# A minibinder against a bacterial CMP and AMP kinase

An arginine stands out at this site on a bacterial nucleoside kinase (CMP and AMP kinase), a positive charge on a surface rich in acidic residues. It sits on a strand, between a helix and a loop that carries a proline and a valine.

Target sequence: MGLRNFLVEGVSGTGKTAVCDELQRRGFHAVHGDRELAYRGDPVTGDPTVDGGHEHHLWDVDAVRALIADQTRPVTYLCGGSRNFAQFVADLDAVFVLDVDVETLVQRLDQRPMDEWGHRPEERQLVLRLHATREDVPRDGIVIDATGPLADVVDTILRLSVQDPRR

Starting minibinder, 81 residues: GFSLRRVLRIADRFIRARESRLSPGERRSLDRIAEEIRRLADRDFRTREEAIEALREIFKENGFEEDAQTLRLFLRRELAA

Predicted structure:
């Protein structure tokens, strides 16, 4: 397996989409997992469901494994947050977890358009709980301070992934 | 064999099940999707997978990316008999 594969995770509001866009702009293979891999599914069976909430936000594990197996790319970044990451994190070279302080998180959630997820009080409360408990991110991932400029965040990720591959 | 009509019927069932849970703005977006899907009936697809991908792209382009992937998996399961 010559391809190195990384996950960029974090709670909503930590900058996963922006990091993915910047990696793509710099010419890296980066996948918006919550757009391209995500579906609504039963967290126990993986079966697709018409309806669901946060706990039903799964990634298609077969599609993830296909990206990991693709040896045409020296590095692949999977960006986003799945509820079923436990089914594939062991196949990755490293996991980066974007983190911001709670004040920055609240500010970023407040700046979201009124029609975007995370604006409603119950959604904000969920994000704040997930930030505090870390229950939705891999606990042994490499924490990346994402409060600073986007370019510095991405530079840090590249230094840790290109120059220090997981064993 | 491949049946475009069966693929489109399953997509319609998926949309109908979703409509009851949507805001007025989201329902307008589904109306646009339904119109685009109707135009697929006039296209020539060589394979089932091409038709499924065209459906996925319609949902994705209208901002329904999670639904696009969910529908793709529904179709694969329904048509794998």
């Amino acid at each position: 397996m010559g391809l190195r594969n990384f996950l960029v995770e974090g709670v909503s509001g930590t900058g996963k989409t922006a990091v993915c866009d910047e990696l793509q702009r710099r010419g890296f293979h980066a996948v918006h997992g919550d757009r391209e891999l995500a579906y609504r599914g039963d967290p126990v069976t993986g079966d697709p469901t018409v309806d669901g909430g946060h706990e039903h936000h799964l990634w298609d594990v077969d599609a993830v494994r296909a990206l990991i197996a693709d040896q045409t790319r020296p590095v692949t970044y999977l960006c986003g947050g799945s509820r079923n990451f436990a089914q594939f994190v062991a196949d990755l070279d490293a996991v980066f977890v974007l983190d911001v302080d709670v004040e920055t998180l609240v500010q970023r959630l407040d700046q979201r358009p009124m029609d975007e997820w995370g604006h409603r009080p119950e959604e904000r409360q969920l994000v704040l709980r997930l930030h505090a408990t870390r229950e939705d991110v891999p606990r042994d991932g490499i924490v990346i301070d994402a409060t600073g400029p986007l370019a510095d965040v991405v530079d840090t990720i590249l230094r840790l992934s290109v120059q220090d591959p997981r064993r | 064999g491949f049946s475009l009509r069966r693929v489109l019927r399953i997509a319609d069932r998926f949309i109908r099940a979703r409509e009851s849970r949507l805001s007025p703005g989201e329902r307008r977006s589904l109306d646009r999707i339904a119109e685009e899907i109707r135009r697929l009936a006039d296209r020539d697809f060589r394979t089932r997978e091409e038709a499924i991908e065209a459906l996925r792209e319609i949902f994705k382009e209208n901002g329904f990316e999670e639904d696009a992937q969910t529908l793709r998996l529904f179709l694969r399961r329904e048509l794998a008999a």

All structures here, and every gain or loss in binding, come from computation and have not been checked by experiment.

That arginine is the target's R40. At the start, binder helix 4 runs across its strand and on to the loop at target D47 and P48, while helix 1 meets the same loop at target V50 and D51. Each step mutates the incumbent, the best design so far, and is judged against it.

## The strand and its neighboring loop

What does E66F+E78A do to the starting design? Predicted affinity falls sharply. Binder E66 lay against target Y39, formed a salt bridge with R40 and hydrogen-bonded to H57, whereas binder E78 had no steady contact. That makes position 66 the likelier cause, though the variant cannot be placed reliably on the target.

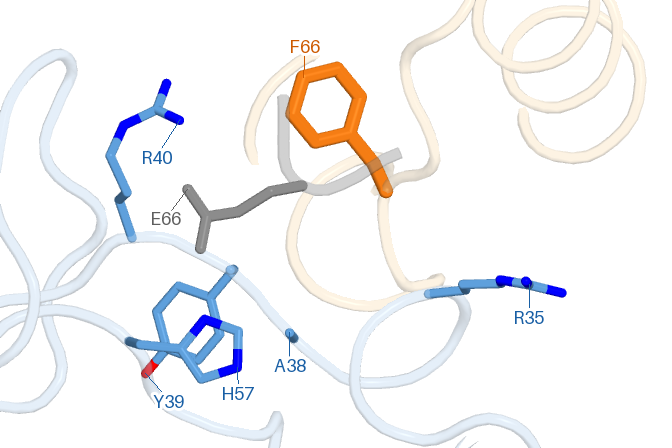
E66F is laid onto the earlier pose near target Y39, R40 and H57, with the old side chain gray, the new one orange and target residues blue. Only one of the repeated predictions is pictured each time, with dashes for its possible hydrogen bonds; a bond that most other predictions lack is treated as absent in the text.

How does F14I+R18F fare in helix 1? It comes out behind in the prediction. Both original side chains touched target V50, and binder R18 also sat near the like charge of target R40. Removing that charge might seem useful, but reshaping the cover over V50 may cost more. The new arrangement is too uncertain to tell.

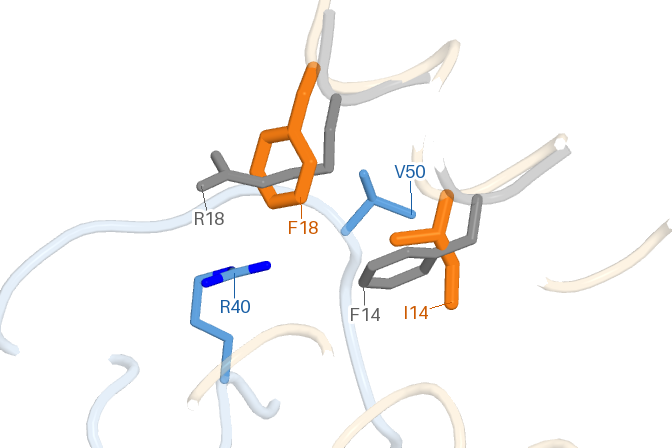
F14I+R18F is overlaid on the earlier pose beside target R40 and V50.

What follows from Q69Y+F74N? The modelled interaction gets weaker. Binder Q69 hydrogen-bonded to the backbone of target E36, and binder F74 rested on target P48 and V50. No dependable pose emerges, but a polar asparagine seems a poor partner for that nonpolar patch, and tyrosine may not reproduce the backbone bond.

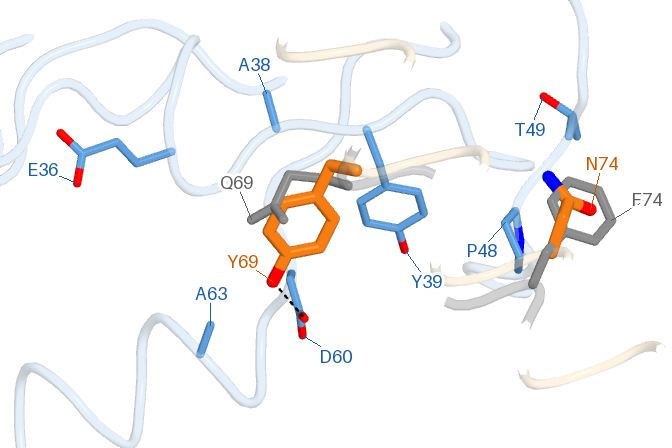
Q69Y+F74N appears with target E36, Y39 and P48.

Does E66Y+L73F alter predicted binding? It lowers it greatly. Tyrosine removes the charge that paired with target R40, while phenylalanine enlarges a side chain already fitted against target Y39 and P48. Crowding is plausible, although there is no trustworthy structure to show it.

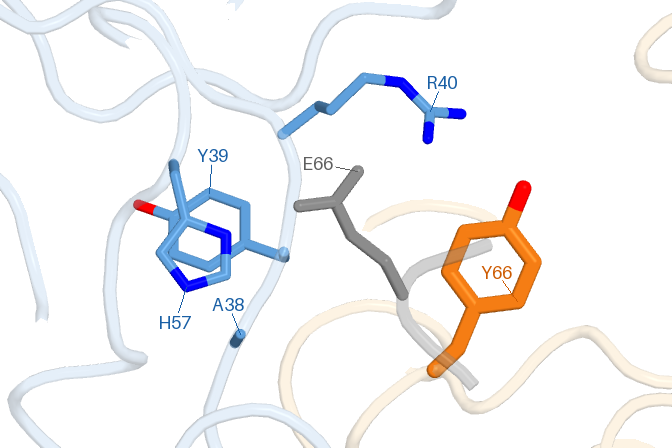
E66Y is set onto the earlier pose among target A38, Y39, R40 and H57.

## Where the target's helix meets the strand

What happens with E65Y+E66R? Predicted affinity rises sharply, and this design becomes the incumbent. Binder E65 only grazed target R35, but Y65 lies against it, as aromatic rings often do with arginine. Binder R66 keeps the hydrogen bond to target H57 and fits against A38, Y39 and H57, while binder K60 gains a salt bridge to target E36. These gains apparently outweigh trading the salt bridge with target R40 for a nearby like charge, though this step cannot divide the credit.

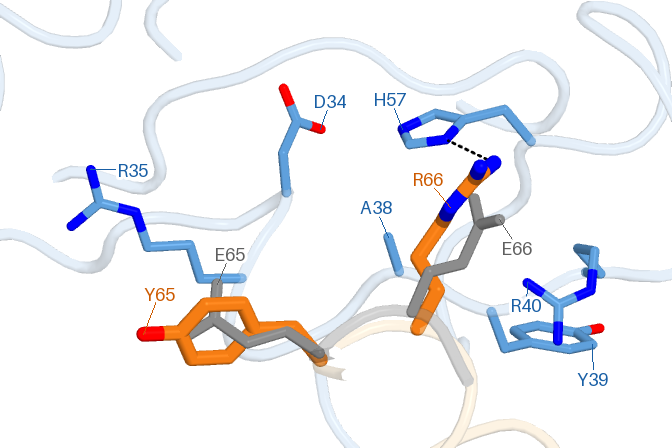
E65Y+E66R is shown with target R35, A38, Y39, R40 and H57.

Where does R18M+R66Y land? Far behind the incumbent in the prediction. Both mutations remove a positive charge near target R40, but the arginines also made contacts: R18 with target V50, and R66 with the strand and target H57. The variant finds no settled position, and any relief from repulsion seems insufficient.

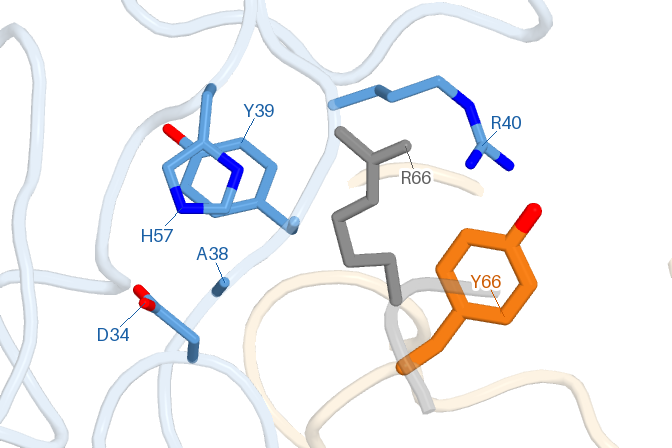
R66Y is superimposed on the earlier pose near target A38, R40 and H57.

What is the effect of Y65K alone? It is predicted to be very harmful. The lysine forms a salt bridge with target E36, but the ring's contact with target R35 disappears and binder K60 loses its own bridge to E36. Helix 1 also loses packing against target V50 and D51. The lysine seems merely to take over an existing ion pair, which suggests that the tyrosine matters in its own right.

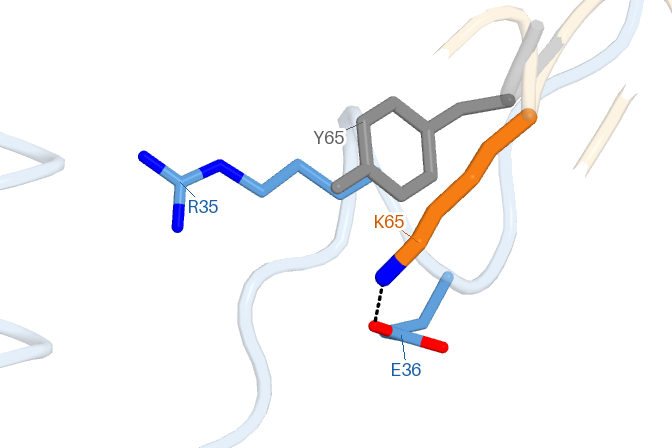
Y65K is drawn beside target R35 and E36.

## The middle of helix 4

How does the design respond to D67I+R72W? The modelled interaction gets much weaker. Binder D67 formed a salt bridge with target R40, and binder R72 with target D60. Neither hydrophobic replacement can pair with a charge, a likely explanation, although the variant's placement is unresolved and the two effects cannot be separated.

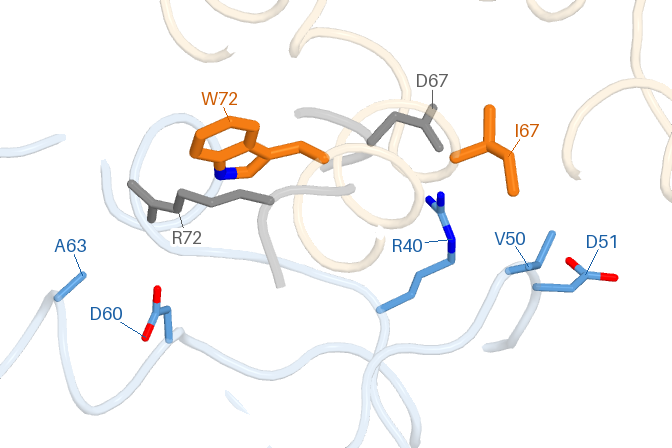
D67I+R72W is laid onto the earlier pose near target R40 and D60.

What about Q69F+L73M? Predicted affinity falls. In the incumbent, Q69 hydrogen-bonds to the backbone of target R35 and A38. F69 spreads over target E36 through Y39 and D60 but cannot make those bonds. Binder M73 keeps the leucine's contact with target Y39 and P48 but loses D60, and helix 1 loses packing at target V50 and D51. Broader contact, including new touches by binder R21 and T70, apparently does not repay these losses.

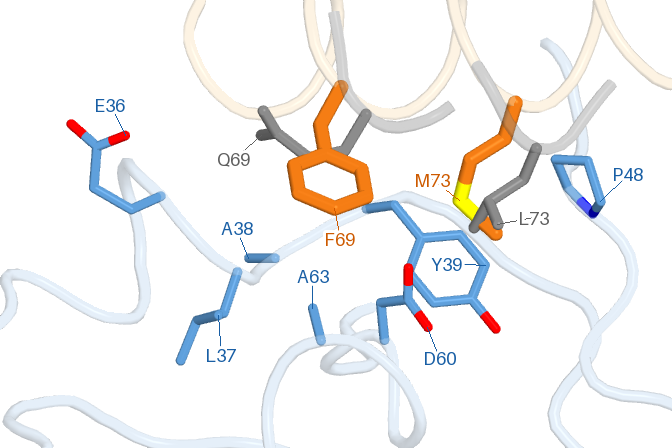
Q69F+L73M appears among target E36, L37, A38, Y39, P48 and D60.

And what does Q69N do at the same position? It is predicted to be helpful, and it is carried forward. Asparagine keeps the amide on a chain one carbon shorter. It gives up glutamine's packing but hydrogen-bonds to the backbone of target E36 as well as R35 and A38. This spot probably rewards a well-placed polar group over bulk, consistent with the setbacks of both variants that put a ring here.

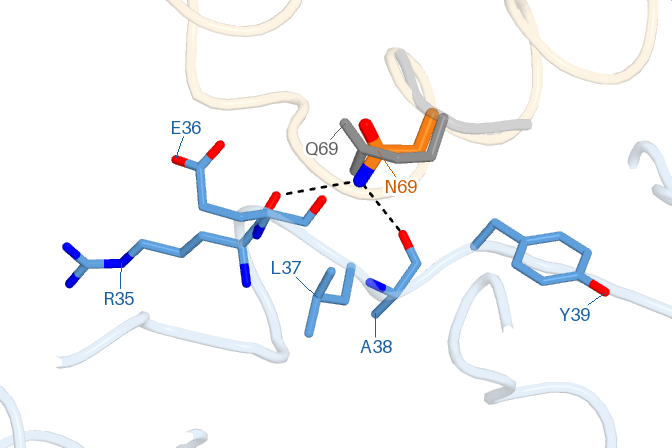
Q69N is shown beside target R35, E36, L37, A38 and Y39.

How does R66Y+F74M compare? It comes out far behind in the prediction. Binder R66 hydrogen-bonded to target H57, and binder F74 covered target P48, T49 and V50; what their replacements touch is uncertain. Every variant so far with a ring at 66 has fared very poorly, which casts suspicion there, though each carried a second mutation.

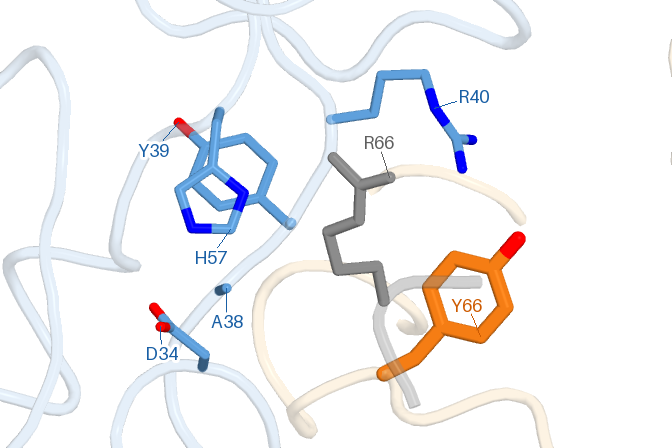
R66Y is overlaid on the earlier pose beside target A38, Y39, R40 and H57.

## Along the loop from D47 to D51

What comes of R21Y+T70D? A large drop in predicted affinity. Binder R21 formed a salt bridge with target D51, and binder T70 hydrogen-bonded to the backbone of target R40. Tyrosine cannot keep the ion pair, and aspartate may be costly to bury against backbone, but no reliable model of the complex tests either idea.

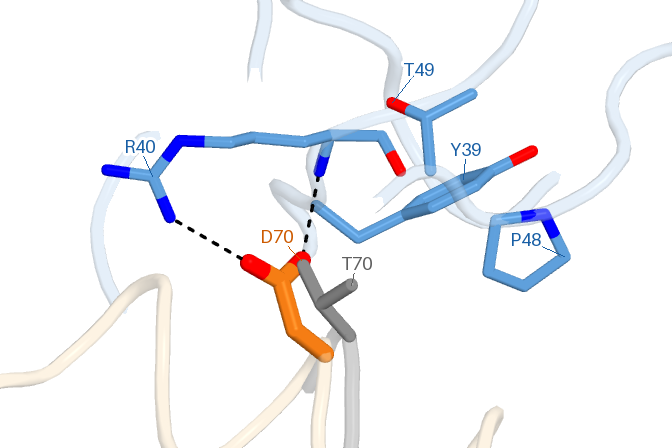
T70D is drawn with target Y39, R40, P48 and T49.

Which way does R21D+D67A move the design? The modelled interaction weakens. The salt bridges to target D51 and R40 both vanish: binder D21 instead makes a backbone hydrogen bond with target R120, and A67 has no steady partner. An acid at 21 may be repelled by target D51, and a new contact between binder S23 and target D115 apparently does not compensate.

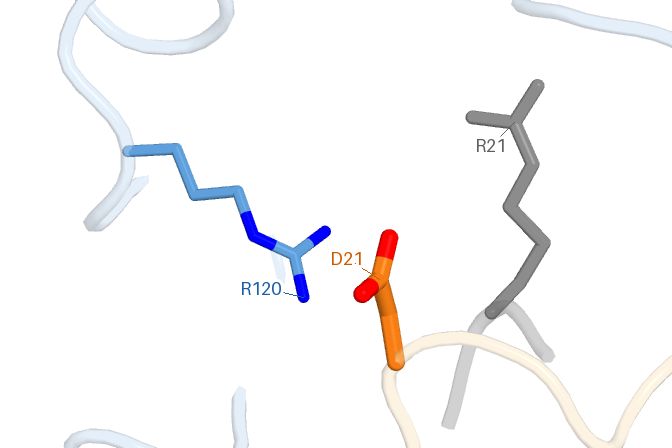
R21D appears near target R120, with the old binder laid onto the new pose.

What does the charge reversal R77E bring? It is predicted to be harmful. Binder R77 lay against target D47 in a salt bridge, whereas E77 makes no lasting contact. Helix 1 also loses packing at target V50 and D51, despite new contacts from binder S23 and T70. Since this mutation comes alone, it is good evidence that a positive charge suits the position facing D47.

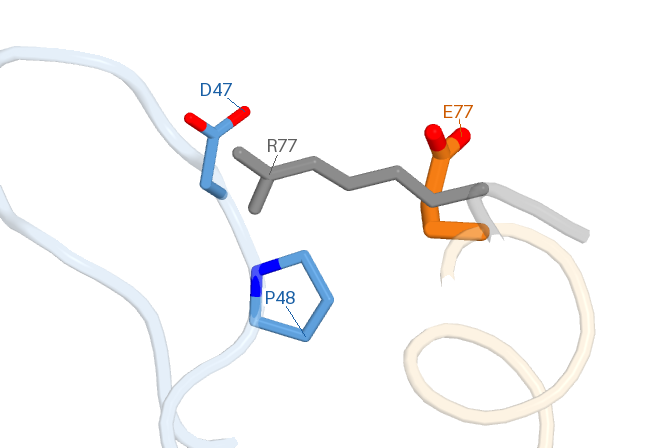
R77E is shown with target D47 and P48.

How does T70Y+R77Y turn out? Predicted affinity falls steeply. One tyrosine replaces the small threonine bonded to the backbone of target R40, and the other removes the charge paired with target D47. The pose is undetermined, but the previous step suggests a cost at 77, and bulk at 70 may add to it.

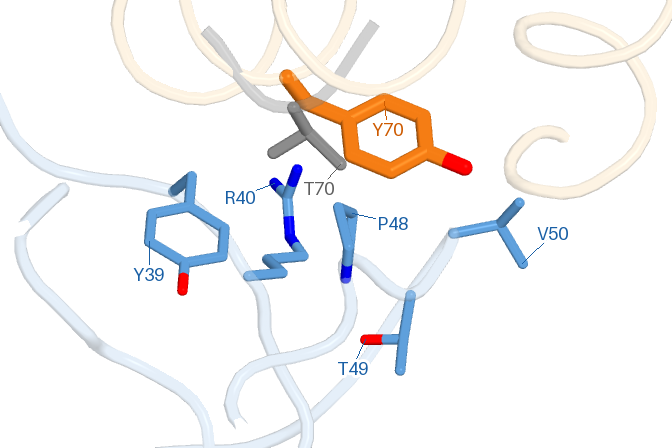
T70Y appears among target Y39, R40, P48, T49 and V50.

What results from K60Y+T70F? The modelled interaction becomes far weaker. In binder helix 3, Y60 touches and hydrogen-bonds to target E36 in place of a salt bridge. F70 exchanges the bond to target R40's backbone for contact with P48, T49 and V50. Meanwhile binder A17, R18 and R21 lose their packing against the loop, so the new ring may be displacing helix 1.

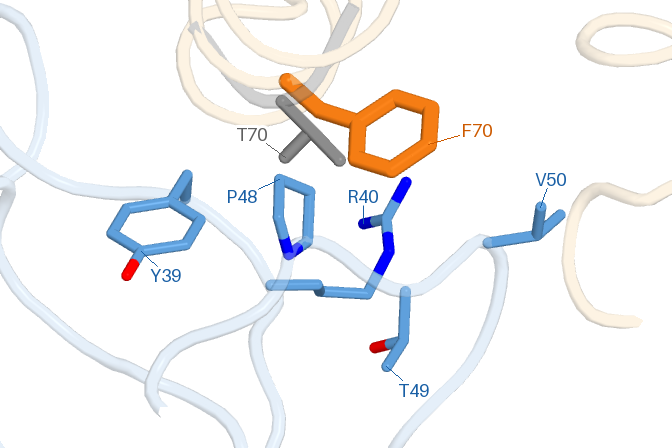
T70F is drawn beside target R40, P48, T49 and V50.

Where does R21H+F74M stand? It comes out ahead in the prediction and becomes the incumbent. Binder H21 stays against target D51, with a hydrogen bond replacing the salt bridge, and M74 covers target P48, T49 and V50 as phenylalanine did. Binder R18 gains a hydrogen bond to the backbone of target V50, and binder L73 regains contact with target D60. A shorter polar residue and a flexible nonpolar one may fit the loop more closely, though neither is tested alone.

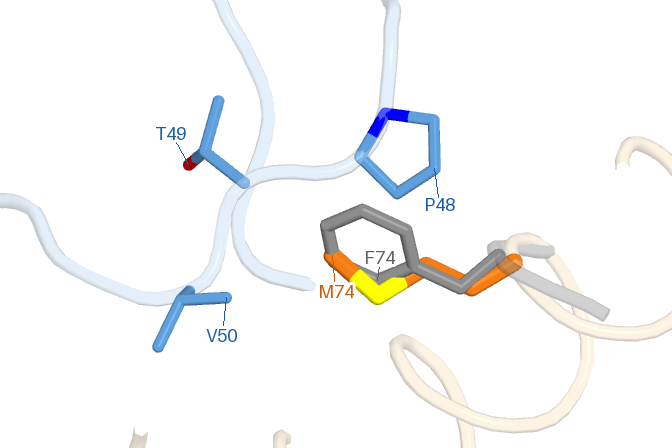
F74M is shown with target P48, T49 and V50.

## The whole interface

The best design carries R21H+E65Y+E66R+Q69N+F74M. It is far ahead of the start in the prediction, and its interface is modelled with confidence.

Final sequence: GFSLRRVLRIADRFIRARESHLSPGERRSLDRIAEEIRRLADRDFRTREEAIEALREIFKENGFYRDANTLRLMLRRELAA

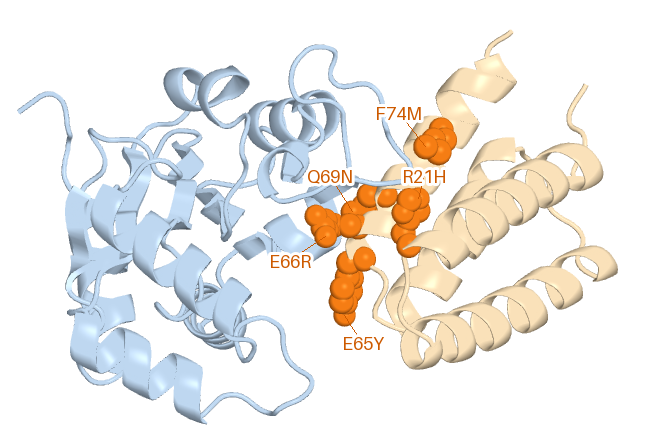
The final complex shows the target in pale blue and the binder in pale orange, with side chains that differ from the start as orange spheres.

Along the target's helix and strand, the predictions favor a binder with tyrosine at 65 against R35, arginine at 66 reaching H57, and small polar side chains that bond to backbone: asparagine at 69 and threonine at 70. Over target Y39 and the stretch from P48 to V50, they favor nonpolar cover from binder L73 and M74. Helix 1 completes that cover, with A17 and R18 on target V50 and a hydrogen-bond donor at 21 for target D51. Complementary charges surround this center, pairing binder K60, D67 and R77 with target E36, R40 and D47, respectively.

The clearest things to avoid are lysine at 65 and glutamate at 77, each predicted to be harmful alone. Paired mutations also argue against rings at 66, 69 or 70, a small polar residue at 74, and loss of the acid at 67. New contacts repeatedly fail to raise predicted affinity when helix 1 loses its packing against the target's loop.